The binder covers a broad patch of a DUF3846 domain-containing protein from Eubacteriales, where exposed strands and neighbouring loops present hydrophobic side chains bordered by acidic ones. The starting design, an 81-residue minibinder, meets this surface mainly with two helices and the loop between them.

Target sequence: MKVLIIEPSFEPREAEIESGLESLQSVVGGNIEAIYPYEDEVAIICNEEGKINGLPLNRSIVMNGETVDIIAGTFLVAGLTKSNFGSLSPELLKKYHDLFYPAELFQIDHHQIKSIKIPPKTKRRSHKSVDDLVR

Starting binder sequence: MIYFTVHRGRLYRYDSATGEGTLIAEFPNEEDLLRALAEAFLAAARERRENGEEPHSYRAFRRWRRALRRDPAAVVRRRRQ

Predicted starting complex, target first:
């Protein structure tokens, strides 16, 4: 299935991955949690214990102008089908690439987390496959 | 709003309107788990389309999910029978 993979500090990238639970766990580096904060038929799949395990803060989730979550570690965006997670359409790939394109720097203060948007890093890919990215 | 999460091979449903969490199913194999999760999310996407996004509801789900990970028995509704 064709998905977007978002690593901390990096721009979103398209990737072709297998659709099984083990494949999803390999991308996020542990047990998965999945959320769908948007009205599109998409899901965000991330590491269930990412914050507890001290993975780097990655991107904010915003609903109606409010930050409602911050994802730690690498996550992916996948499509929803009647029978499984699936590929993103070209339109959804572009939409969510643009949404998550800016990377974020997080500053944690007593009772607040603030973030600023920064230019993302780009991974160079010469002869690599999705397998290199899972690790 | 209705939310779904997976923890230790079990699919759970949380209703933020009532504060209730329920065990939906247990899955011995990962393909059935993923299928059930995707079906649950697709059904819930309809609710998001009709009712919109609710920050307070999502935050309530996050709190409940954290408690679920510590002790499912404390936050999952049991039948009285």
């Amino acid at each position: 299935m064709k998905v977007l993979i978002i690593e901390p500090s990096f721009e979103p990238r398209e990737a072709e991955i297998e659709s099984g639970l083990e494949s999803l766990q390999s991308v996020v580096g542990g047990n998965i949690e999945a959320i769908y904060p948007y009205e599109d038929e998409v899901a965000i799949i991330c590491n269930e214990e990412g914050k507890i395990n001290g993975l780097p803060l990655n991107r904010s989730i915003v609903m109606n102008g409010e930050t409602v979550d911050i994802i730690a570690g690498t996550f992916l965006v996948a499509g929803l089908t009647k029978s499984n997670f699936g590929s993103l359409s070209p339109e959804l790939l572009k939409k969510y690439h643009d949404l998550f394109y800016p990377a974020e720097l997080f500053q944690i203060d007593h009772h607040q987390i603030k973030s600023i948007k920064i230019p993302p890093k780009t991974k160079r890919r010469s002869h690599k496959s999705v397998d290199d990215l899972v690790r | 709003m209705i939310y779904f999460t997976v923890h230790r091979g079990r699919l759970y449903r949380y209703d933020s309107a009532t504060g209730e969490g329920t065990l939906i199913a247990e899955f011995p194999n990962e393909e059935d788990l993923l299928r059930a999760l995707a079906e649950a999310f697709l059904a819930a996407a309809r609710e998001r389309r009709e009712n919109g996004e609710e920050p307070h509801s999502y935050r309530a789900f996050r709190r409940w999910r954290r408690a679920l990970r510590r002790d499912p028995a404390a936050v999952v509704r049991r039948r009285r029978q």

All structures and effects described here come from a structural model and remain unverified predictions. Each variant is built on and compared with the reference, the best design so far, and every substitution is in the binder.

Variant 1, Ala38Arg/Arg65Leu, is predicted to destabilize the complex severely, and no reliable pose emerges. Ala38, in the first helix, lies against target Asn84, where arginine may not fit. Leucine also cannot keep the salt bridge from Arg65, in the second helix, to target Glu33.

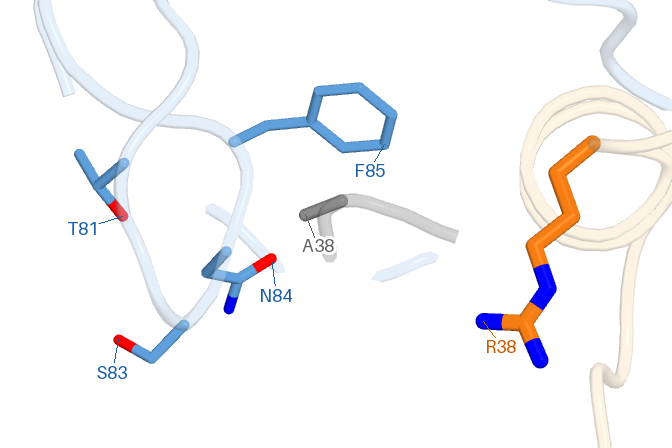
Ala38Arg overlaid on the reference pose near target Ser83, Asn84 and Phe85, with the old side chain gray, the new one orange and target residues blue. The close-ups each come from a single predicted structure, whose polar contacts are dashed; some don't hold up in repeat predictions, and the text doesn't count them.

Variant 2, Ile2Met/His7Lys/Glu53Met, is strongly disfavored by the calculation, and its placement is uncertain. In the binder's first strand, Ile2 has no steady contact and His7 hydrogen-bonds to target Glu48, while Glu53 in the loop meets target Met63 and Asn64. These contacts do not explain so large a loss.

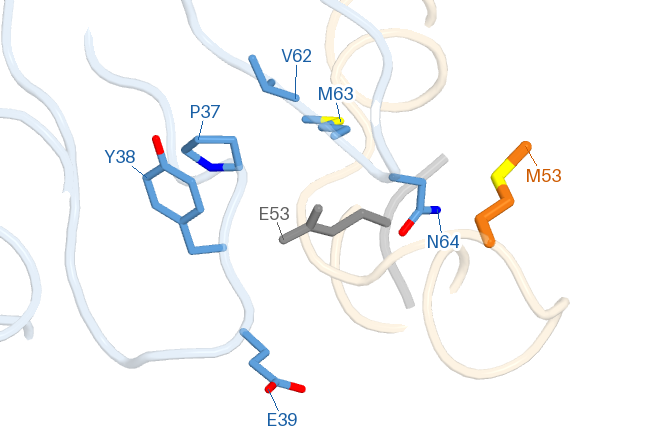
Glu53Met overlaid on the reference pose near target Met63 and Asn64.

Variant 3, Glu30Trp/Leu42Phe, is predicted to be tolerated, leaving the reference unchanged. Both first-helix positions keep their partners: Trp30 adds target Ile32 to Leu21, and Phe42 adds target Thr81 to Glu41, Leu80 and Lys82. There seems to be room for aromatic rings, but no net reward.

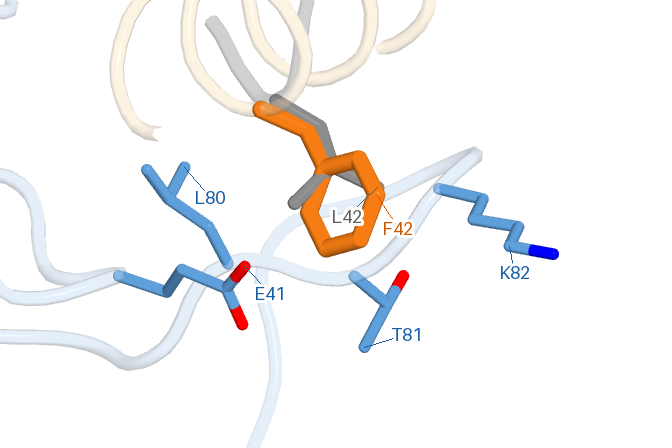
Leu42Phe beside target Glu41, Leu80, Thr81 and Lys82.

Variant 4, Phe41Met/Glu53Ile/Tyr58Glu, is about neutral in the calculation and is not kept. Methionine fills the hydrophobic site that Phe41 occupies among target Ala34, Tyr36, Ala43, Leu80 and Phe85. Ile53 still touches target Met63, but Glu58, in the second helix, gives up the tyrosine's packing and sits near the like charge of target Asp69. The pose shifts and binder Met1 reaches target Ile35, Pro37 and Val68, which may compensate.

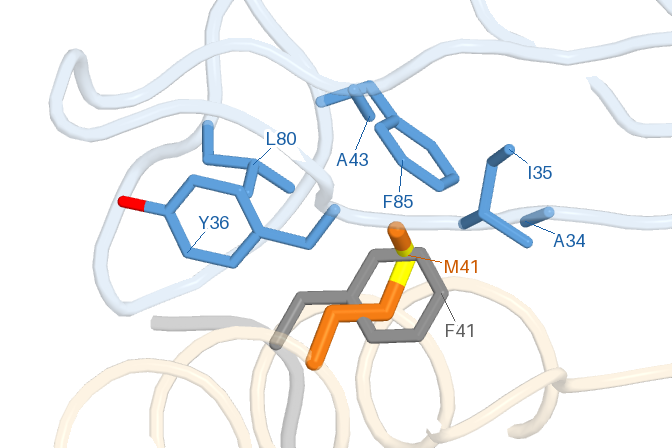
Phe41Met among target Ala34, Ile35, Tyr36, Ala43, Leu80 and Phe85.

Variant 5, Glu30Lys/Glu39Met/Tyr58Glu, is predicted to be very damaging and yields no dependable pose. Glu30 rests on target Leu21, and Glu39 only grazes target Lys82. Tyr58 covers target Ile35, Met63 and Val68 and hydrogen-bonds to Asp69; its loss was absorbed in variant 4, so the accompanying substitutions evidently matter.

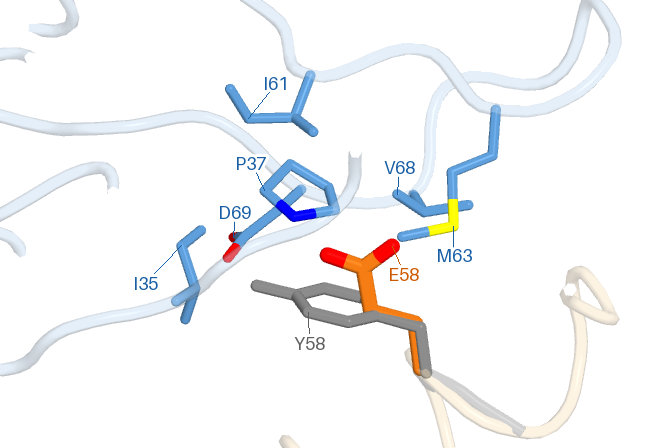
Tyr58Glu overlaid on the reference pose near target Ile35, Met63, Val68 and Asp69.

Variant 6, Leu42Ala/Arg59Glu/Arg62Gln, is disfavored by the calculation, with the pose unresolved. Alanine offers less surface to target Leu80, and the second helix gives up the salt bridges from Arg59 to target Glu66 and from Arg62 to target Asp69. Putting glutamate opposite Glu66 probably adds repulsion.

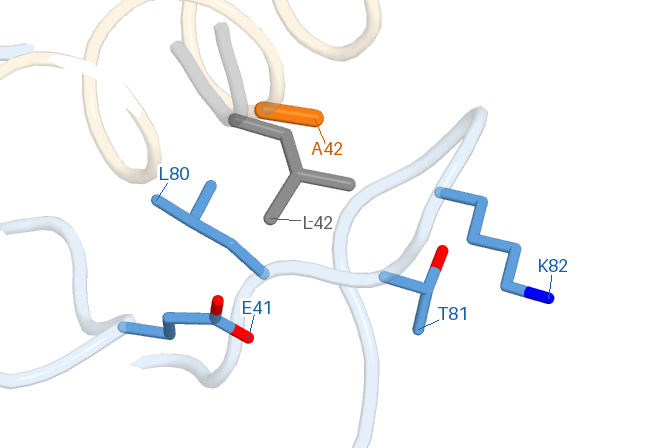
Leu42Ala beside target Glu41, Leu80, Thr81 and Lys82.

Variant 7, Tyr58Thr/Arg62Gln, is predicted to destabilize the complex, and the model cannot place it confidently. Both original residues engage target Val68 and Asp69. A short threonine and a neutral glutamine plausibly loosen that hold, even though Arg62 has the drawback of lying near target Lys51.

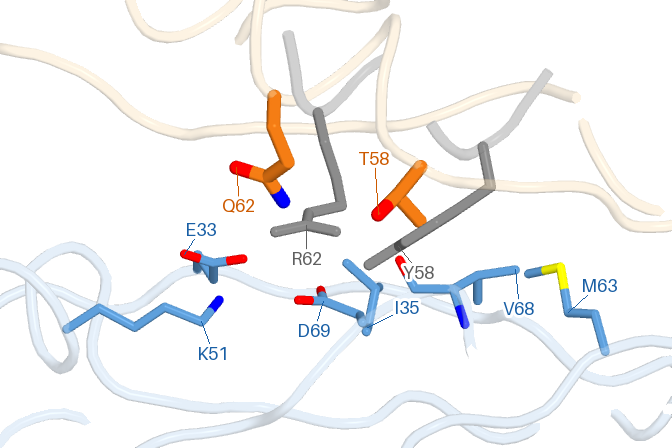
Tyr58Thr/Arg62Gln overlaid on the reference pose near target Ile35, Lys51, Val68 and Asp69.

Variant 8, Val6Arg/Glu30Ile/Arg62His, is heavily disfavored and lacks a credible pose. Val6, in the first strand, only brushes target Ile32 and Glu48, and Glu30 lies on target Leu21. Shorter and mostly uncharged, histidine is unlikely to replace the bridge from Arg62 to target Asp69, although its effect is not isolated.

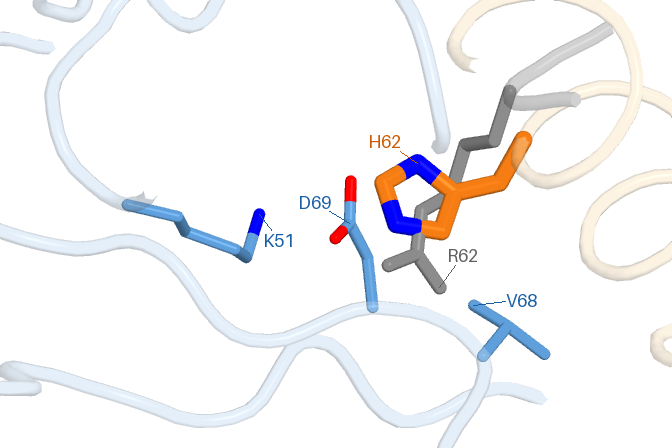
Arg62His beside target Lys51, Val68 and Asp69.

Variant 9, Glu39Met/Ala44Pro/Arg69Ile, is predicted to do major damage, leaving the pose in doubt. Position 39 has little contact to lose, but proline probably distorts the first helix where Ala44 meets target Tyr36. Isoleucine can reproduce neither Arg69's salt bridge to target Glu33 nor its hydrogen bond to the target Glu48 backbone.

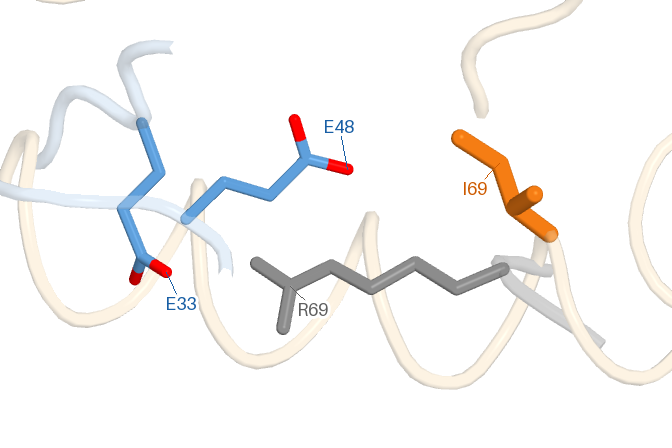
Arg69Ile overlaid on the reference pose near target Glu33 and Glu48.

Variant 10, Ala45Val/Phe61Tyr/Arg69Lys, is predicted to stabilize the complex greatly and becomes the reference. Valine, in the first helix, packs against target Tyr36 and Glu41, which alanine scarcely reaches. In the second helix, Tyr61 remains only lightly engaged near target Ile35, and Lys69 preserves the arginine's polar links. Binder Phe4 also gains a backbone hydrogen bond to target Tyr36. Filling the gap at position 45 is an attractive explanation, but the three substitutions share the credit.

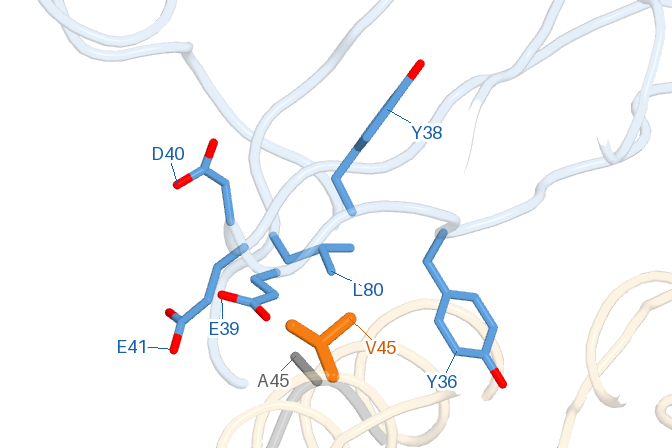
Ala45Val beside target Tyr36, Glu41 and Leu80.

Variant 11, Arg48Asp/Arg49Glu, is strongly disfavored by the calculation and finds no convincing pose. These first-helix arginines hydrogen-bond to the target backbone at Tyr36, Tyr38 and Glu39, and Arg49 pairs with target Glu41. Carboxylates cannot donate those bonds and are probably repelled by this acidic loop.

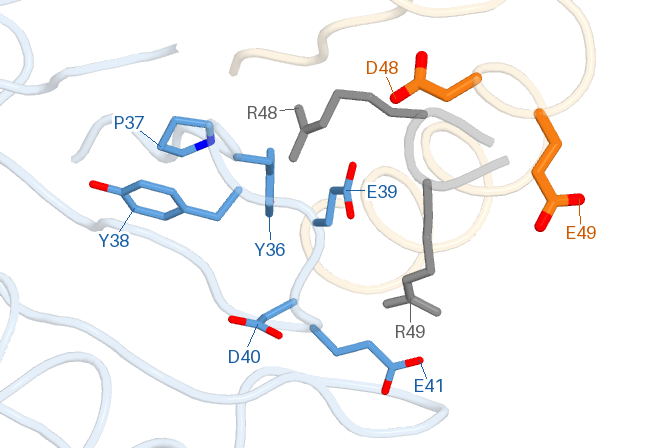
Arg48Asp/Arg49Glu beside the target loop from Tyr36 to Glu41.

Variant 12, Glu30Asp/Arg35Met/Lys69Pro, is predicted to be highly destabilizing, with no trustworthy pose. The first two substitutions alter packing on target Leu21 and Ser83, respectively. Proline may be the larger problem, since it removes the charge facing target Glu33 and can disrupt the second helix.

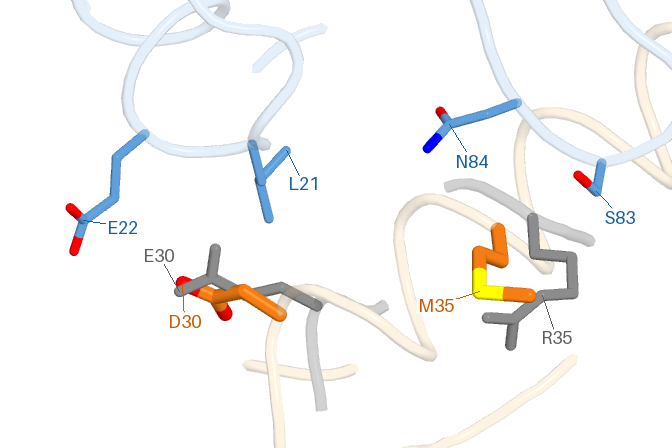
Glu30Asp/Arg35Met beside target Leu21, Glu22, Ser83 and Asn84.

Variant 13, Val6Lys/Glu39Gln/Arg65Met, is favored by the calculation and is the new reference. Two marginal positions now hydrogen-bond to the target backbone, Lys6 at Ile32 and Gln39 at Ser83. Met65 still packs on target Glu33 without the arginine's salt bridges to Glu33 and Asp69, so that charge appears dispensable here. Binder Glu31 also engages target Gly20 and Leu21, while His7 loses its bond to target Glu48.

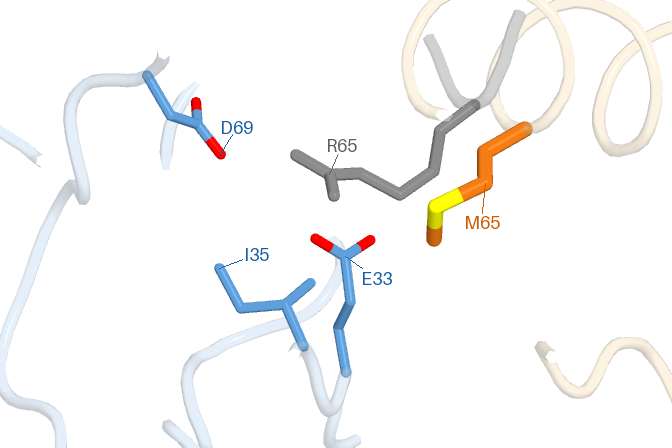
Arg65Met beside target Glu33, Ile35 and Asp69.

Variant 14, Lys6Met/Leu37Asn/Pro55Glu, is predicted to be severely damaging. Met6 touches target Ile32 but cannot make the lysine's hydrogen bond. Asn37 brings a polar group to the fringe of the hydrophobic site, near target Ala34 and Tyr36. In the loop, Glu55 keeps the proline's packing on target Met63 and Glu66, but probably repels the latter.

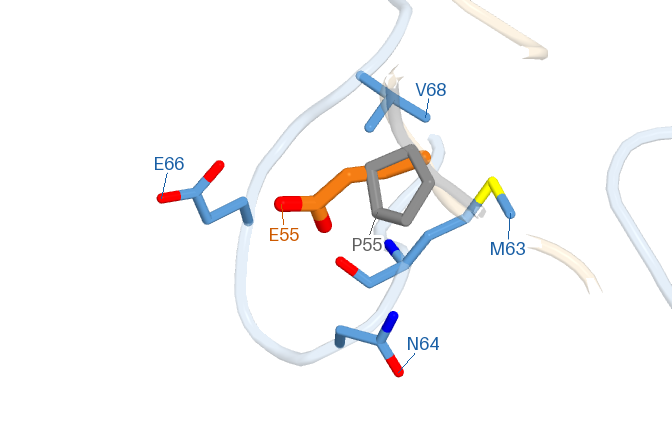
Pro55Glu beside target Met63, Asn64, Glu66 and Val68.

Variant 15, Lys6His/Leu37Ile/Ala44Val, is sharply disfavored. His6 likewise packs on target Ile32 without the hydrogen bond, while Ile37 still skims target Phe85 and Val44 still meets target Tyr36. Binder Phe41 loses contact with target Phe85, hinting that β-branched residues unsettle the first helix, though these modest changes only partly explain the drop.

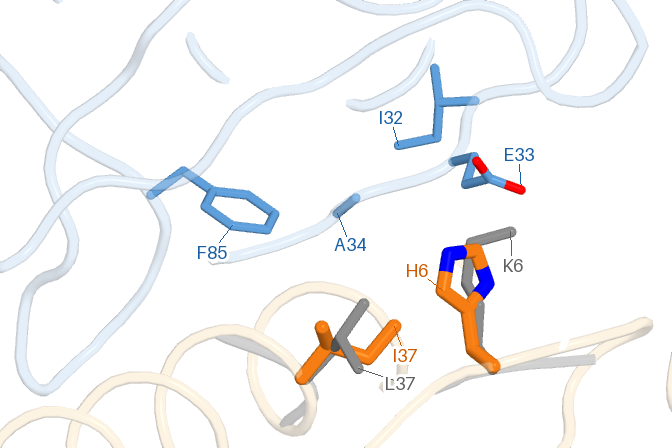
Lys6His/Leu37Ile beside target Ile32, Ala34 and Phe85.

Variant 16, Ala38Leu/Arg49Met/Glu54Asp, is predicted to destabilize the complex substantially, and its pose is unreliable. Ala38 fits against target Asn84 and Phe85, so leucine may crowd the site, as arginine may in variant 1. Met49 cannot bridge to target Glu41, whereas Glu54, in the loop, hardly contacts target Met63.

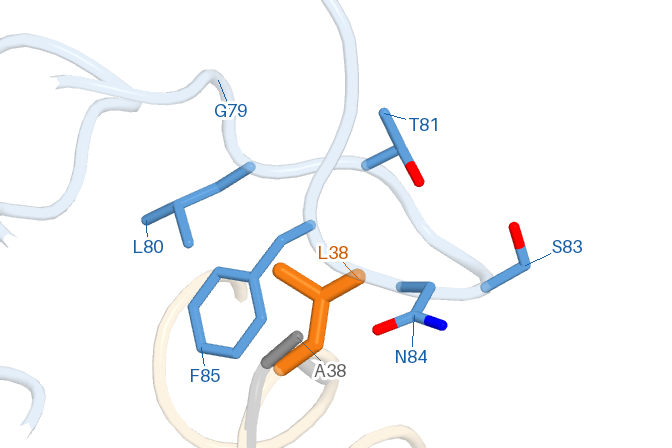
Ala38Leu overlaid on the reference pose near target Leu80, Asn84 and Phe85.

Variant 17, Glu31Ala/Tyr58Ser, is strongly disfavored, and the model settles on no clear pose. Glu31 lies on target Gly20 and Leu21 and hydrogen-bonds to the latter's backbone, while Tyr58 covers target Pro37, Met63, Val68 and Asp69. Shortening both presumably weakens two distant parts of the interface at once.

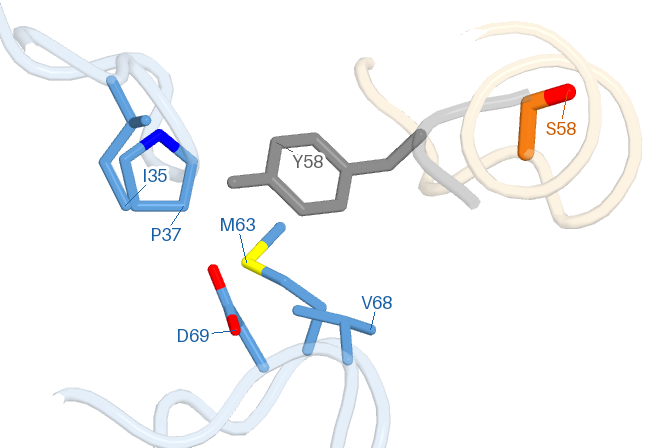
Tyr58Ser beside target Pro37, Met63, Val68 and Asp69.

Variant 18, Phe4His/Phe41Met, is predicted to be advantageous and is carried forward. His4 keeps the backbone hydrogen bond to target Tyr36 and adds one through its side chain, and binder Tyr3 now packs on the same tyrosine. Met41 retains target Ala34, Tyr36, Leu80 and Phe85 but loses Ile35 and Ala43. Phe41Met also appears in the neutral variant 4, so the histidine may be the larger contributor, though neither is tested alone.

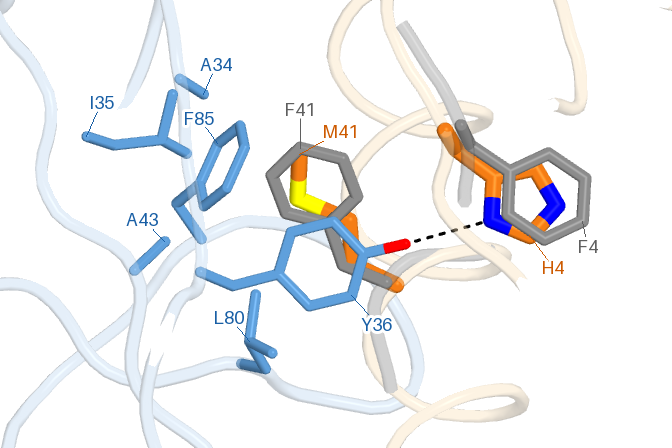
Phe4His/Phe41Met with target Ala34, Tyr36, Leu80 and Phe85.

Variant 18 is the best design overall, far more favored than the start and with a confidently predicted interface. It carries Phe4His/Val6Lys/Glu39Gln/Phe41Met/Ala45Val/Phe61Tyr/Arg65Met/Arg69Lys.

Final binder sequence: MIYHTKHRGRLYRYDSATGEGTLIAEFPNEEDLLRALAQAMLAAVRERRENGEEPHSYRAYRRWMRALKRDPAAVVRRRRQ

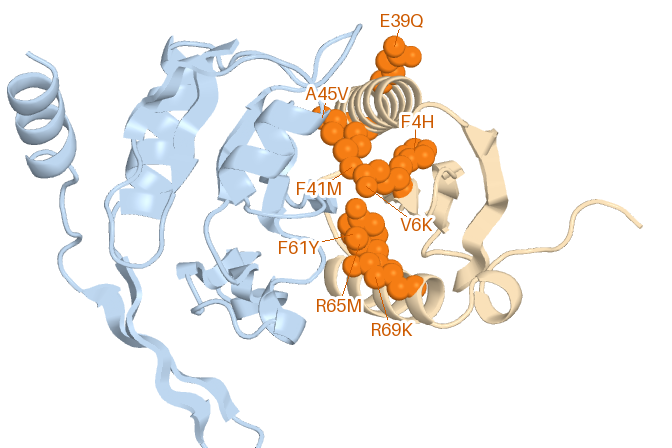
The final complex, with the target pale blue, the binder pale orange and side chains that differ from the start as orange spheres.

Because the substitutions come in groups, the preferences at single positions are inferences. The predictions favor a hydrophobic first helix over target Leu21, Ala34, Tyr36, Leu80 and Phe85: leucines at binder positions 34 and 37, a small alanine at 38, methionine or phenylalanine at 41, leucine or phenylalanine at 42, and valine at 45. Tyrosine at 58 suits the patch around target Met63 and Val68, and methionine at 65 suits target Glu33 and Ile35.

Around this core, the predictions favor hydrogen bonds from binder His4, Lys6, Glu31 and Gln39, and basic side chains facing the target's acids: arginines at 48 and 49 for the loop bearing Glu41, at 59 for Glu66 and at 62 for Asp69, and lysine at 69 for Glu33 and Glu48. They argue against bulk at position 38, prolines within the helices, small residues at 58, and new carboxylates at 48, 49, 55 or 59, opposite an already acidic surface.